# Reshaping a nanobody against a URI domain protein

The target was a putative endonuclease containing a URI domain, from Bacteroidota.

Target sequence, possibly one domain of the protein: MFRPHYIYILRSQQDGTYYKGYTENYLRRLAEHNNGKSEFTSGKIPWELIYVEELPDIRSALIREKKLKKCKKEYFEWLVLQSSNVLNGNS

Starting nanobody, numbered sequentially along the chain: QVQLQESGGGLVQAGGSLRLSCAASGTLFFIPLMGWYRQAPGKEREFVATIQSIGLAKYADSVKGRFTISRDNAKNTVYLQMNSLKPEDTAVYYCAVKFVGPGASPGGFDYWGQGTQVTVSS

In silico complex, binder last:
Amino acid sequence: MFRPHYIYILRSQQDGTYYKGYTENYLRRLAEHNNGKSEFTSGKIPWELIYVEELPDIRSALIREKKLKKCKKEYFEWLVLQSSNVLNGNS
Amino acid sequence: QVQLQESGGGLVQAGGSLRLSCAASGTLFFIPLMGWYRQAPGKEREFVATIQSIGLAKYADSVKGRFTISRDNAKNTVYLQMNSLKPEDTAVYYCAVKFVGPGASPGGFDYWGQGTQVTVSS
Repeated sequence: MFRPHYIYILRSQQDGTYYKGYTENYLRRLAEHNNGKSEFTSGKIPWELIYVEELPDIRSALIREKKLKKCKKEYFEWLVLQSSNVLNGNS
Repeated sequence: QVQLQESGGGLVQAGGSLRLSCAASGTLFFIPLMGWYRQAPGKEREFVATIQSIGLAKYADSVKGRFTISRDNAKNTVYLQMNSLKPEDTAVYYCAVKFVGPGASPGGFDYWGQGTQVTVSS
């Protein structure tokens, strides 16, 4: 059974704060954040999903997540436009 | 610069339907959130609906079950299907977008349309 491995970026609609994470299901995870199920994100609801990237395995996903946590806003402004962004595909 | 062009407003009898469209054009960024707000004469602008790029929608209670927001990401266009219209829905309807990019504000919407009049007669 295939398991997808995603890294994702949220932006707070309150103040533009970025949150970076890993998930196997980004729709469920977004709903969890917006329902106050995560201590660190509950104070800045609602959140919008701005970036989703699929990685081939959990190790590469965790390495990517760690890298994203070190990145600045300018990198994300470029990143969301890239083909790696699942949200940037044709609808 | 992003420009928003609204269309689809007009006069309709109560119980009727209208579909609003708003296309974003110009130098485009990623637009994670698009929405519709409305303002009746003498009242403050109020939230109607928003939709994220993945299709997750949120509605004001006053329009749930009657209005449907949708978007076409390839065209950067948001739609509002308004059914079972009531005289209370009479307002100028504004579209809005929130983008990711240089110059985006930390919160709130970054660009607003000029508005389109919706008038519902009894």

All structures and binding effects described here were computed, and none was measured.

## CDR1 and the base of CDR3

Introduced into the starting binder, L28I/K98R brought a large improvement in predicted binding. In CDR3, K98 had rested against the target's E48 and the like-charged R11. Arginine was still near that positive charge, but formed a salt bridge with target E48 and a hydrogen bond to the backbone of target S12. In CDR1, L28 had no steady contact, and isoleucine only grazed target L81. The contacts pointed to arginine, though this mutant could not separate the swaps. Both were carried forward.

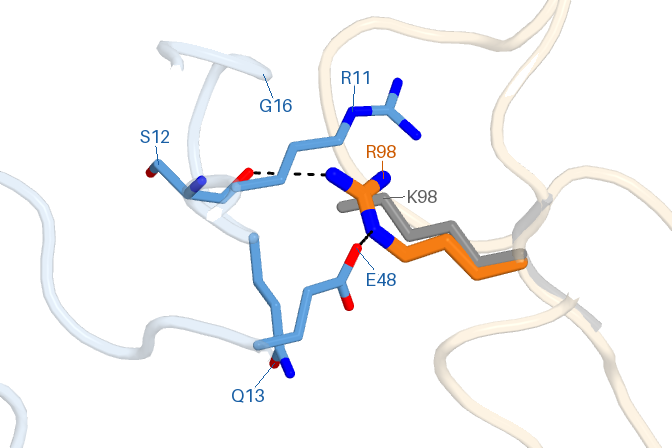
K98R near target R11, S12 and E48, with the old side chain in gray, the new one in orange and target residues in blue. Only one of the repeated predictions is pictured each time, with dashes for its possible hydrogen bonds; a bond that most other predictions lack is treated as absent in the text.

The likely effect of P32A was stronger predicted binding, and it joined the running best. This CDR1 proline had leaned on target E48 and I50, whereas alanine met only E48. Losing a contact does not explain a gain, but a smaller, less constrained residue may have let the loop settle more comfortably.

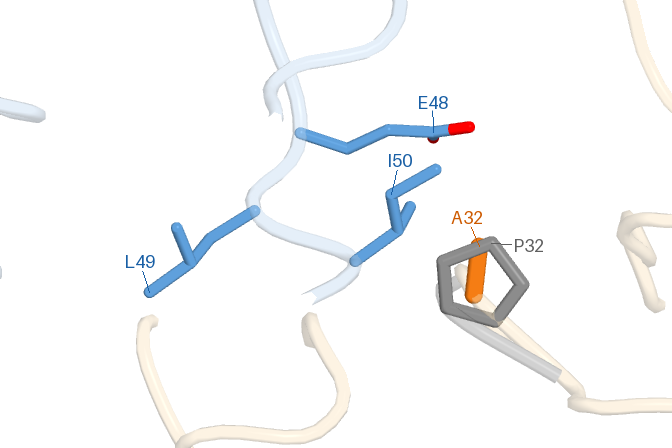
P32A beside target E48, L49 and I50.

For the binder in complex with the target, F30Y was predicted to reduce affinity, so it was dropped. The CDR1 phenylalanine had nestled among target I50, V80 and L87, and tyrosine kept only the first two. All three are hydrophobic, and probably offered little to an added hydroxyl group, which needs water or another hydrogen-bonding partner.

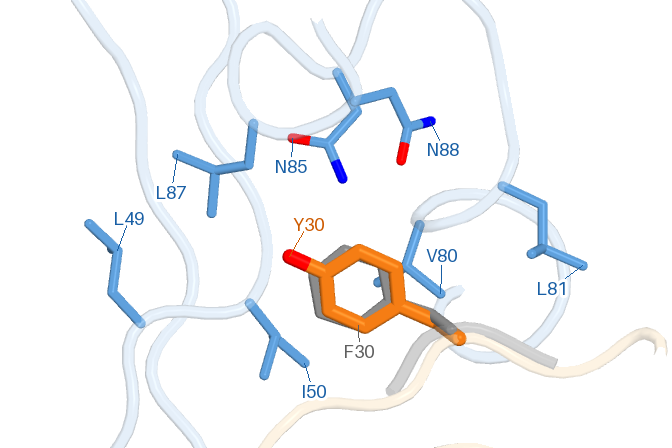
F30Y among target I50, V80, L87 and their neighbours.

## The tip of CDR3

The P102L mutant, modelled with the target, seemed a much weaker binder and was discarded. The binder's proline had sat against target E77, but with leucine the nanobody could not be placed reliably. Proline restricts the backbone, so it may have been holding CDR3 in a useful shape.

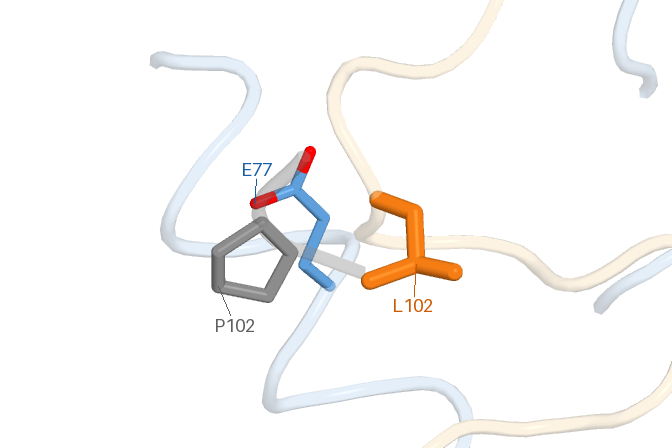
P102L next to target E77.

In the presence of A104W, predicted binding appeared greatly diminished. Alanine had only brushed target R11, while tryptophan pressed against R11 and G16. New hydrogen bonds also linked binder N73 to the backbone of target L87, and binder R98 to target Q13. However, binder Q52 in CDR2 lost its hydrogen bonds to the backbone of target W47 and L49, along with its contact with E48. The bulky ring probably shifted the binder, trading valuable contacts for poorer ones. Alanine stayed.

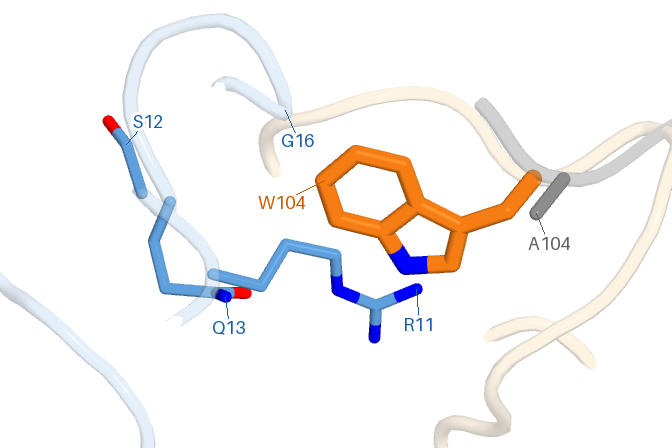
A104W with target R11, S12, Q13 and G16.

## Around the target's E48

Introduced into the running best, F29Y/L33N was a setback for predicted binding, and neither CDR1 swap was kept. Tyrosine skimmed target L81 just as phenylalanine had. L33 had lightly touched target Q13 and E48, while asparagine reached only E48. Binder F30 gained a contact with target N88. These modest changes neither explained the loss nor showed which swap caused it.

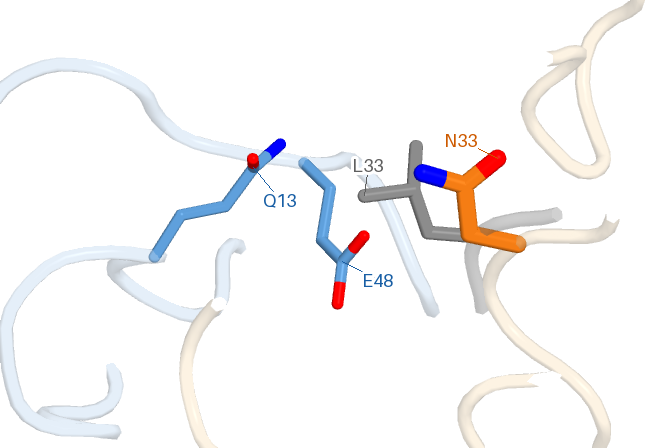
L33N beside target Q13 and E48.

The expected effect of R98K, which restored the original lysine, was much weaker binding. The salt bridge to target E48 and the hydrogen bond to target S12 vanished, leaving only the nearby like charge of target R11. Binder A32 also lost touch with E48. This reversal isolated the value of arginine, whose broad guanidinium group can engage several partners at once. R98 was retained.

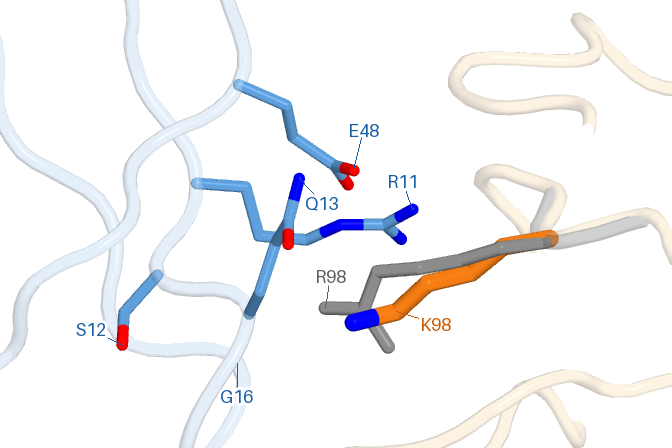
R98K near target R11, S12 and E48.

## CDR2 and the target's leucines

For the binder in complex, I54R was computed to be a strongly affinity-reducing swap and was rejected. Isoleucine had been tucked against target L27, L49 and L87, whereas the arginine mutant had no dependable binding position. A long, charged side chain was probably a poor match for this oily cluster.

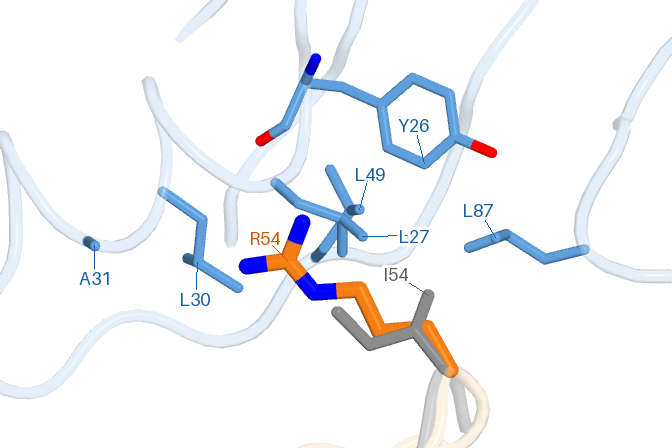
I54R laid onto the earlier design's pose, near target L27, L49 and L87.

The S53K mutant, modelled with the target, seemed a stronger binder and became the running best. Serine had scarcely reached target L49 and L87, while lysine lay against L87. Its methylene groups can cover a hydrophobic surface while its charged tip stays in water, which may be why a positive residue suited this position despite the result next door.

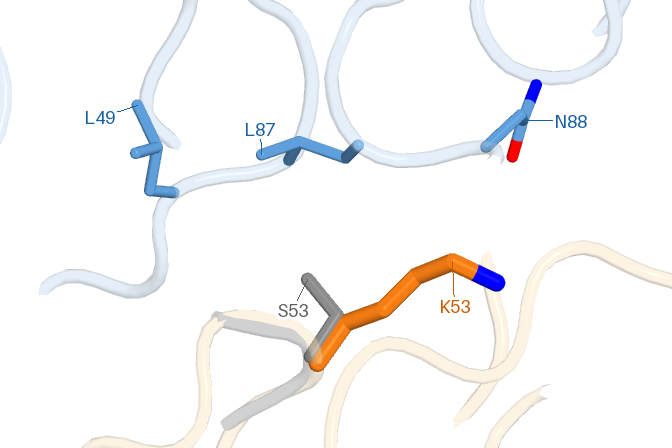
S53K with target L49, L87 and N88.

## The polar patch and the target's exposed backbone

With L33T/R98Y present, modelled binding appeared sharply diminished, and the pair was set aside. Threonine turned leucine's glancing contacts with target Q13 and E48 into hydrogen bonds. Tyrosine lay against target R11, Q13 and E48, but lacked arginine's salt bridge and its bond to target S12. Binder A32 also parted from E48. Losing arginine was a plausible cause, given R98K, although threonine may have contributed.

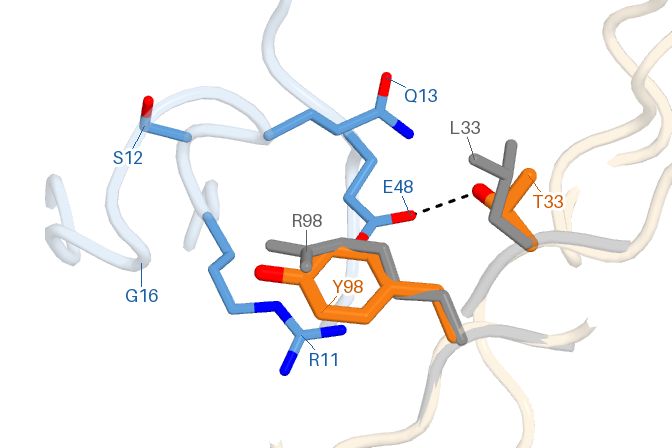
R98Y and L33T around target R11, S12, Q13 and E48.

Introduced together, Q52H/F99E dealt predicted binding a large setback and went no further. Binder Q52 had hydrogen-bonded to the backbone of target W47 and L49, and the backbone of binder F99 to target R11. No trustworthy complex emerged for the mutant. Histidine may not have reproduced the geometry of glutamine's amide, or glutamate may have unsettled CDR3.

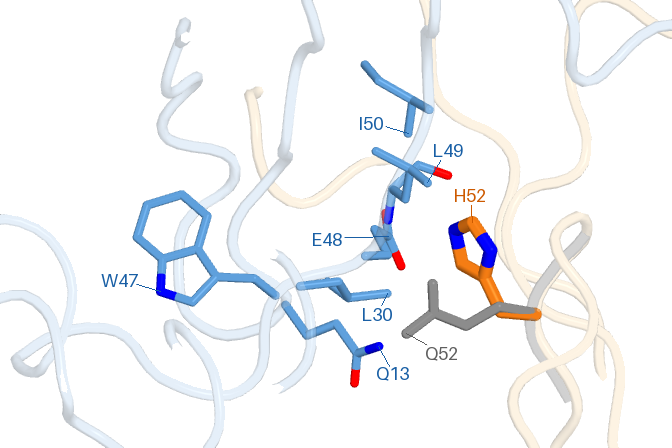
Q52H overlaid on the earlier design's pose, beside target W47, E48 and L49.

The likely effect of L33F was far weaker predicted binding, so leucine remained. Phenylalanine made fuller contact with target Q13 and E48 than leucine had, but binder A32 came away from E48, and binder Q52 lost its hydrogen bond to target W47. As with A104W, extra bulk seemed to gain local contact at the expense of other positions.

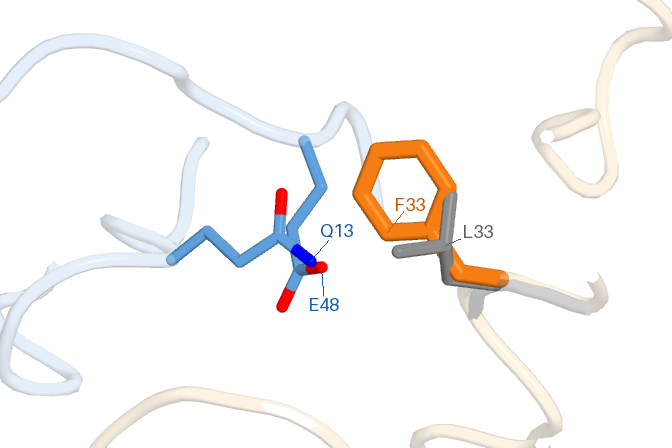
L33F next to target Q13 and E48.

In the modelled complex, L33Q was a strongly affinity-reducing swap and was not kept. Glutamine could in principle hydrogen-bond to target Q13 or E48, yet the binder found no convincing placement. Leucine's faint contacts did not explain this sensitivity. Since both aromatic and polar replacements fared badly, its shape may have helped support the binder's own loops.

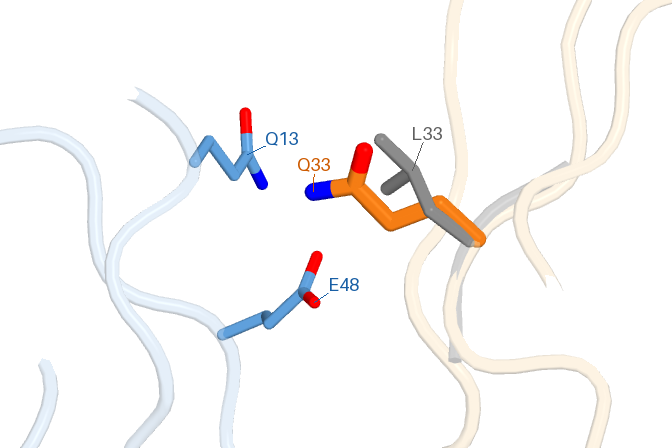
L33Q laid onto the earlier design's pose, near target Q13 and E48.

## The flanks of the interface

The L56K mutant, modelled with the target, seemed a far weaker binder and was dropped. This CDR2 leucine had rested on target L30, and with lysine the arrangement of the complex became uncertain. The side chain that helped at binder position 53 apparently could not stand in for a branched, hydrophobic one here.

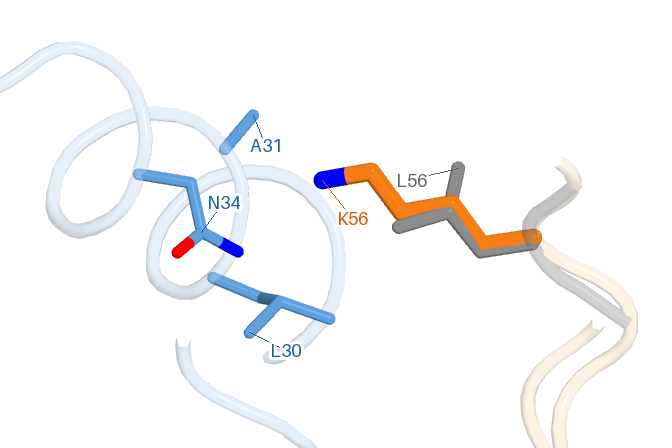
L56K superimposed on the earlier design's pose, with target L30, A31 and N34.

In the presence of A32K/P102K, computed binding appeared much diminished, leaving the running best unchanged. Binder A32 had sat against target E48, while binder P102 by now only grazed target E77. Placing lysines near glutamates looks attractive, but no reliable pose resulted. Crowding at position 32 or the loss of proline's stiffness could each have outweighed any attraction.

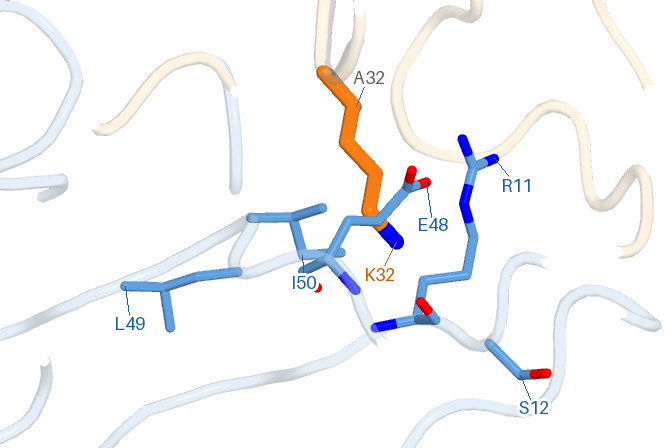
A32K laid onto the earlier design's pose, near target R11, E48 and I50.

Introduced into the running best, F29M was about neutral for predicted binding and was not adopted. Methionine brushed target L81 as lightly as phenylalanine had, suggesting that this CDR1 position gained little from an aromatic ring.

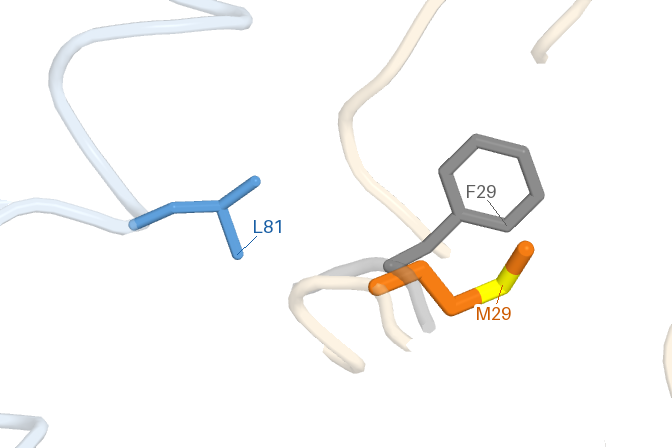
F29M beside target L81.

The expected effect of L56G was much weaker binding, so leucine stayed. Glycine gave up the contact with target L30, and binder K53 slipped off target L87. Closer contact between binder P102 and target E77 did not compensate. Together with L56K, this suggested that CDR2 needed hydrophobic bulk here.

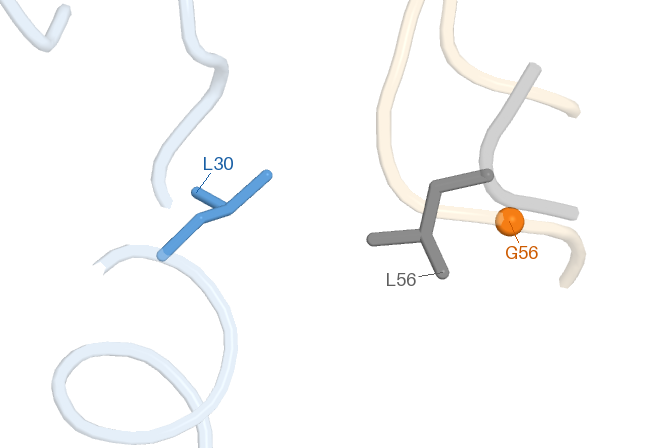
L56G next to target L30.

## The patch at target I50 and V80

For the binder in complex, F30R/Q52N was predicted to reduce affinity greatly and was rejected. In the running best, F30 covered target I50 and V80 while Q52 bonded to the target's backbone. The mutant could not be positioned with confidence. It both brought a charge to a hydrophobic patch and shortened the amide's reach, and either could have been responsible.

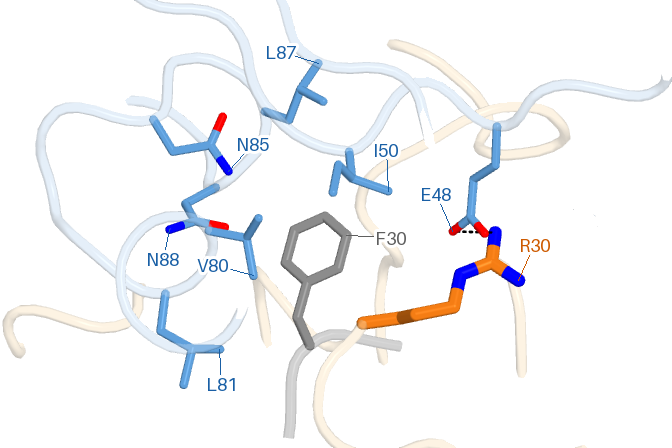
F30R among target E48, I50, V80 and L87.

The F30I/L33G mutant, modelled with the target, seemed a much weaker binder and was also left behind. It yielded no credible pose from which to read contacts. Isoleucine may have covered target I50 and V80 less well than a flat ring, while glycine removed the side chain near target Q13 and E48 and may have loosened CDR1.

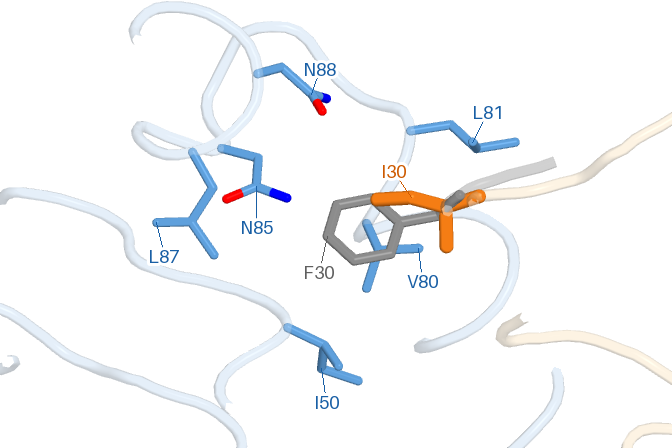
F30I with target I50, V80 and L87.

## The interface as a whole

The best design overall carried L28I/P32A/S53K/K98R. Its complex was modelled with confidence, and its predicted binding was far better than that of the starting nanobody.

Its sequence: QVQLQESGGGLVQAGGSLRLSCAASGTIFFIALMGWYRQAPGKEREFVATIQKIGLAKYADSVKGRFTISRDNAKNTVYLQMNSLKPEDTAVYYCAVRFVGPGASPGGFDYWGQGTQVTVSS

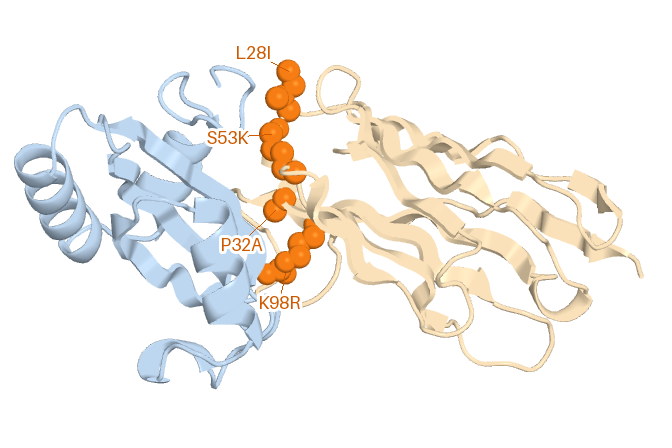
The whole final complex, with the target in pale blue, the binder in pale orange and side chains that differ from the start as orange spheres.

The predictions favored a binder that combined precise polar contacts with hydrophobic ones. On the polar side, they preferred arginine at binder position 98, bridging target E48 and the backbone of S12. The best design also kept Q52 bonded to the backbone of target W47 and L49, and used its own backbone at F99 and P106 to bond with target R11 and G16.

On the hydrophobic side, they favored binder F30 on target I50 and V80, binder I54 on target L27 and L87, and binder L56 on target L30. Binder V100 also covered I50 and V80, though it was never varied. Around these, the preferred binder residues were a small alanine at 32, leucine at 33, proline at 102 and a lysine at 53 that reached target L87.

The predictions argued against adding polarity or charge at binder positions 30, 54 and 56, removing the side chain at 56, or placing large rings at 33 and 104. New contacts did not pay off in any mutant that also lost hydrogen bonds from binder Q52 or R98 to the target's backbone.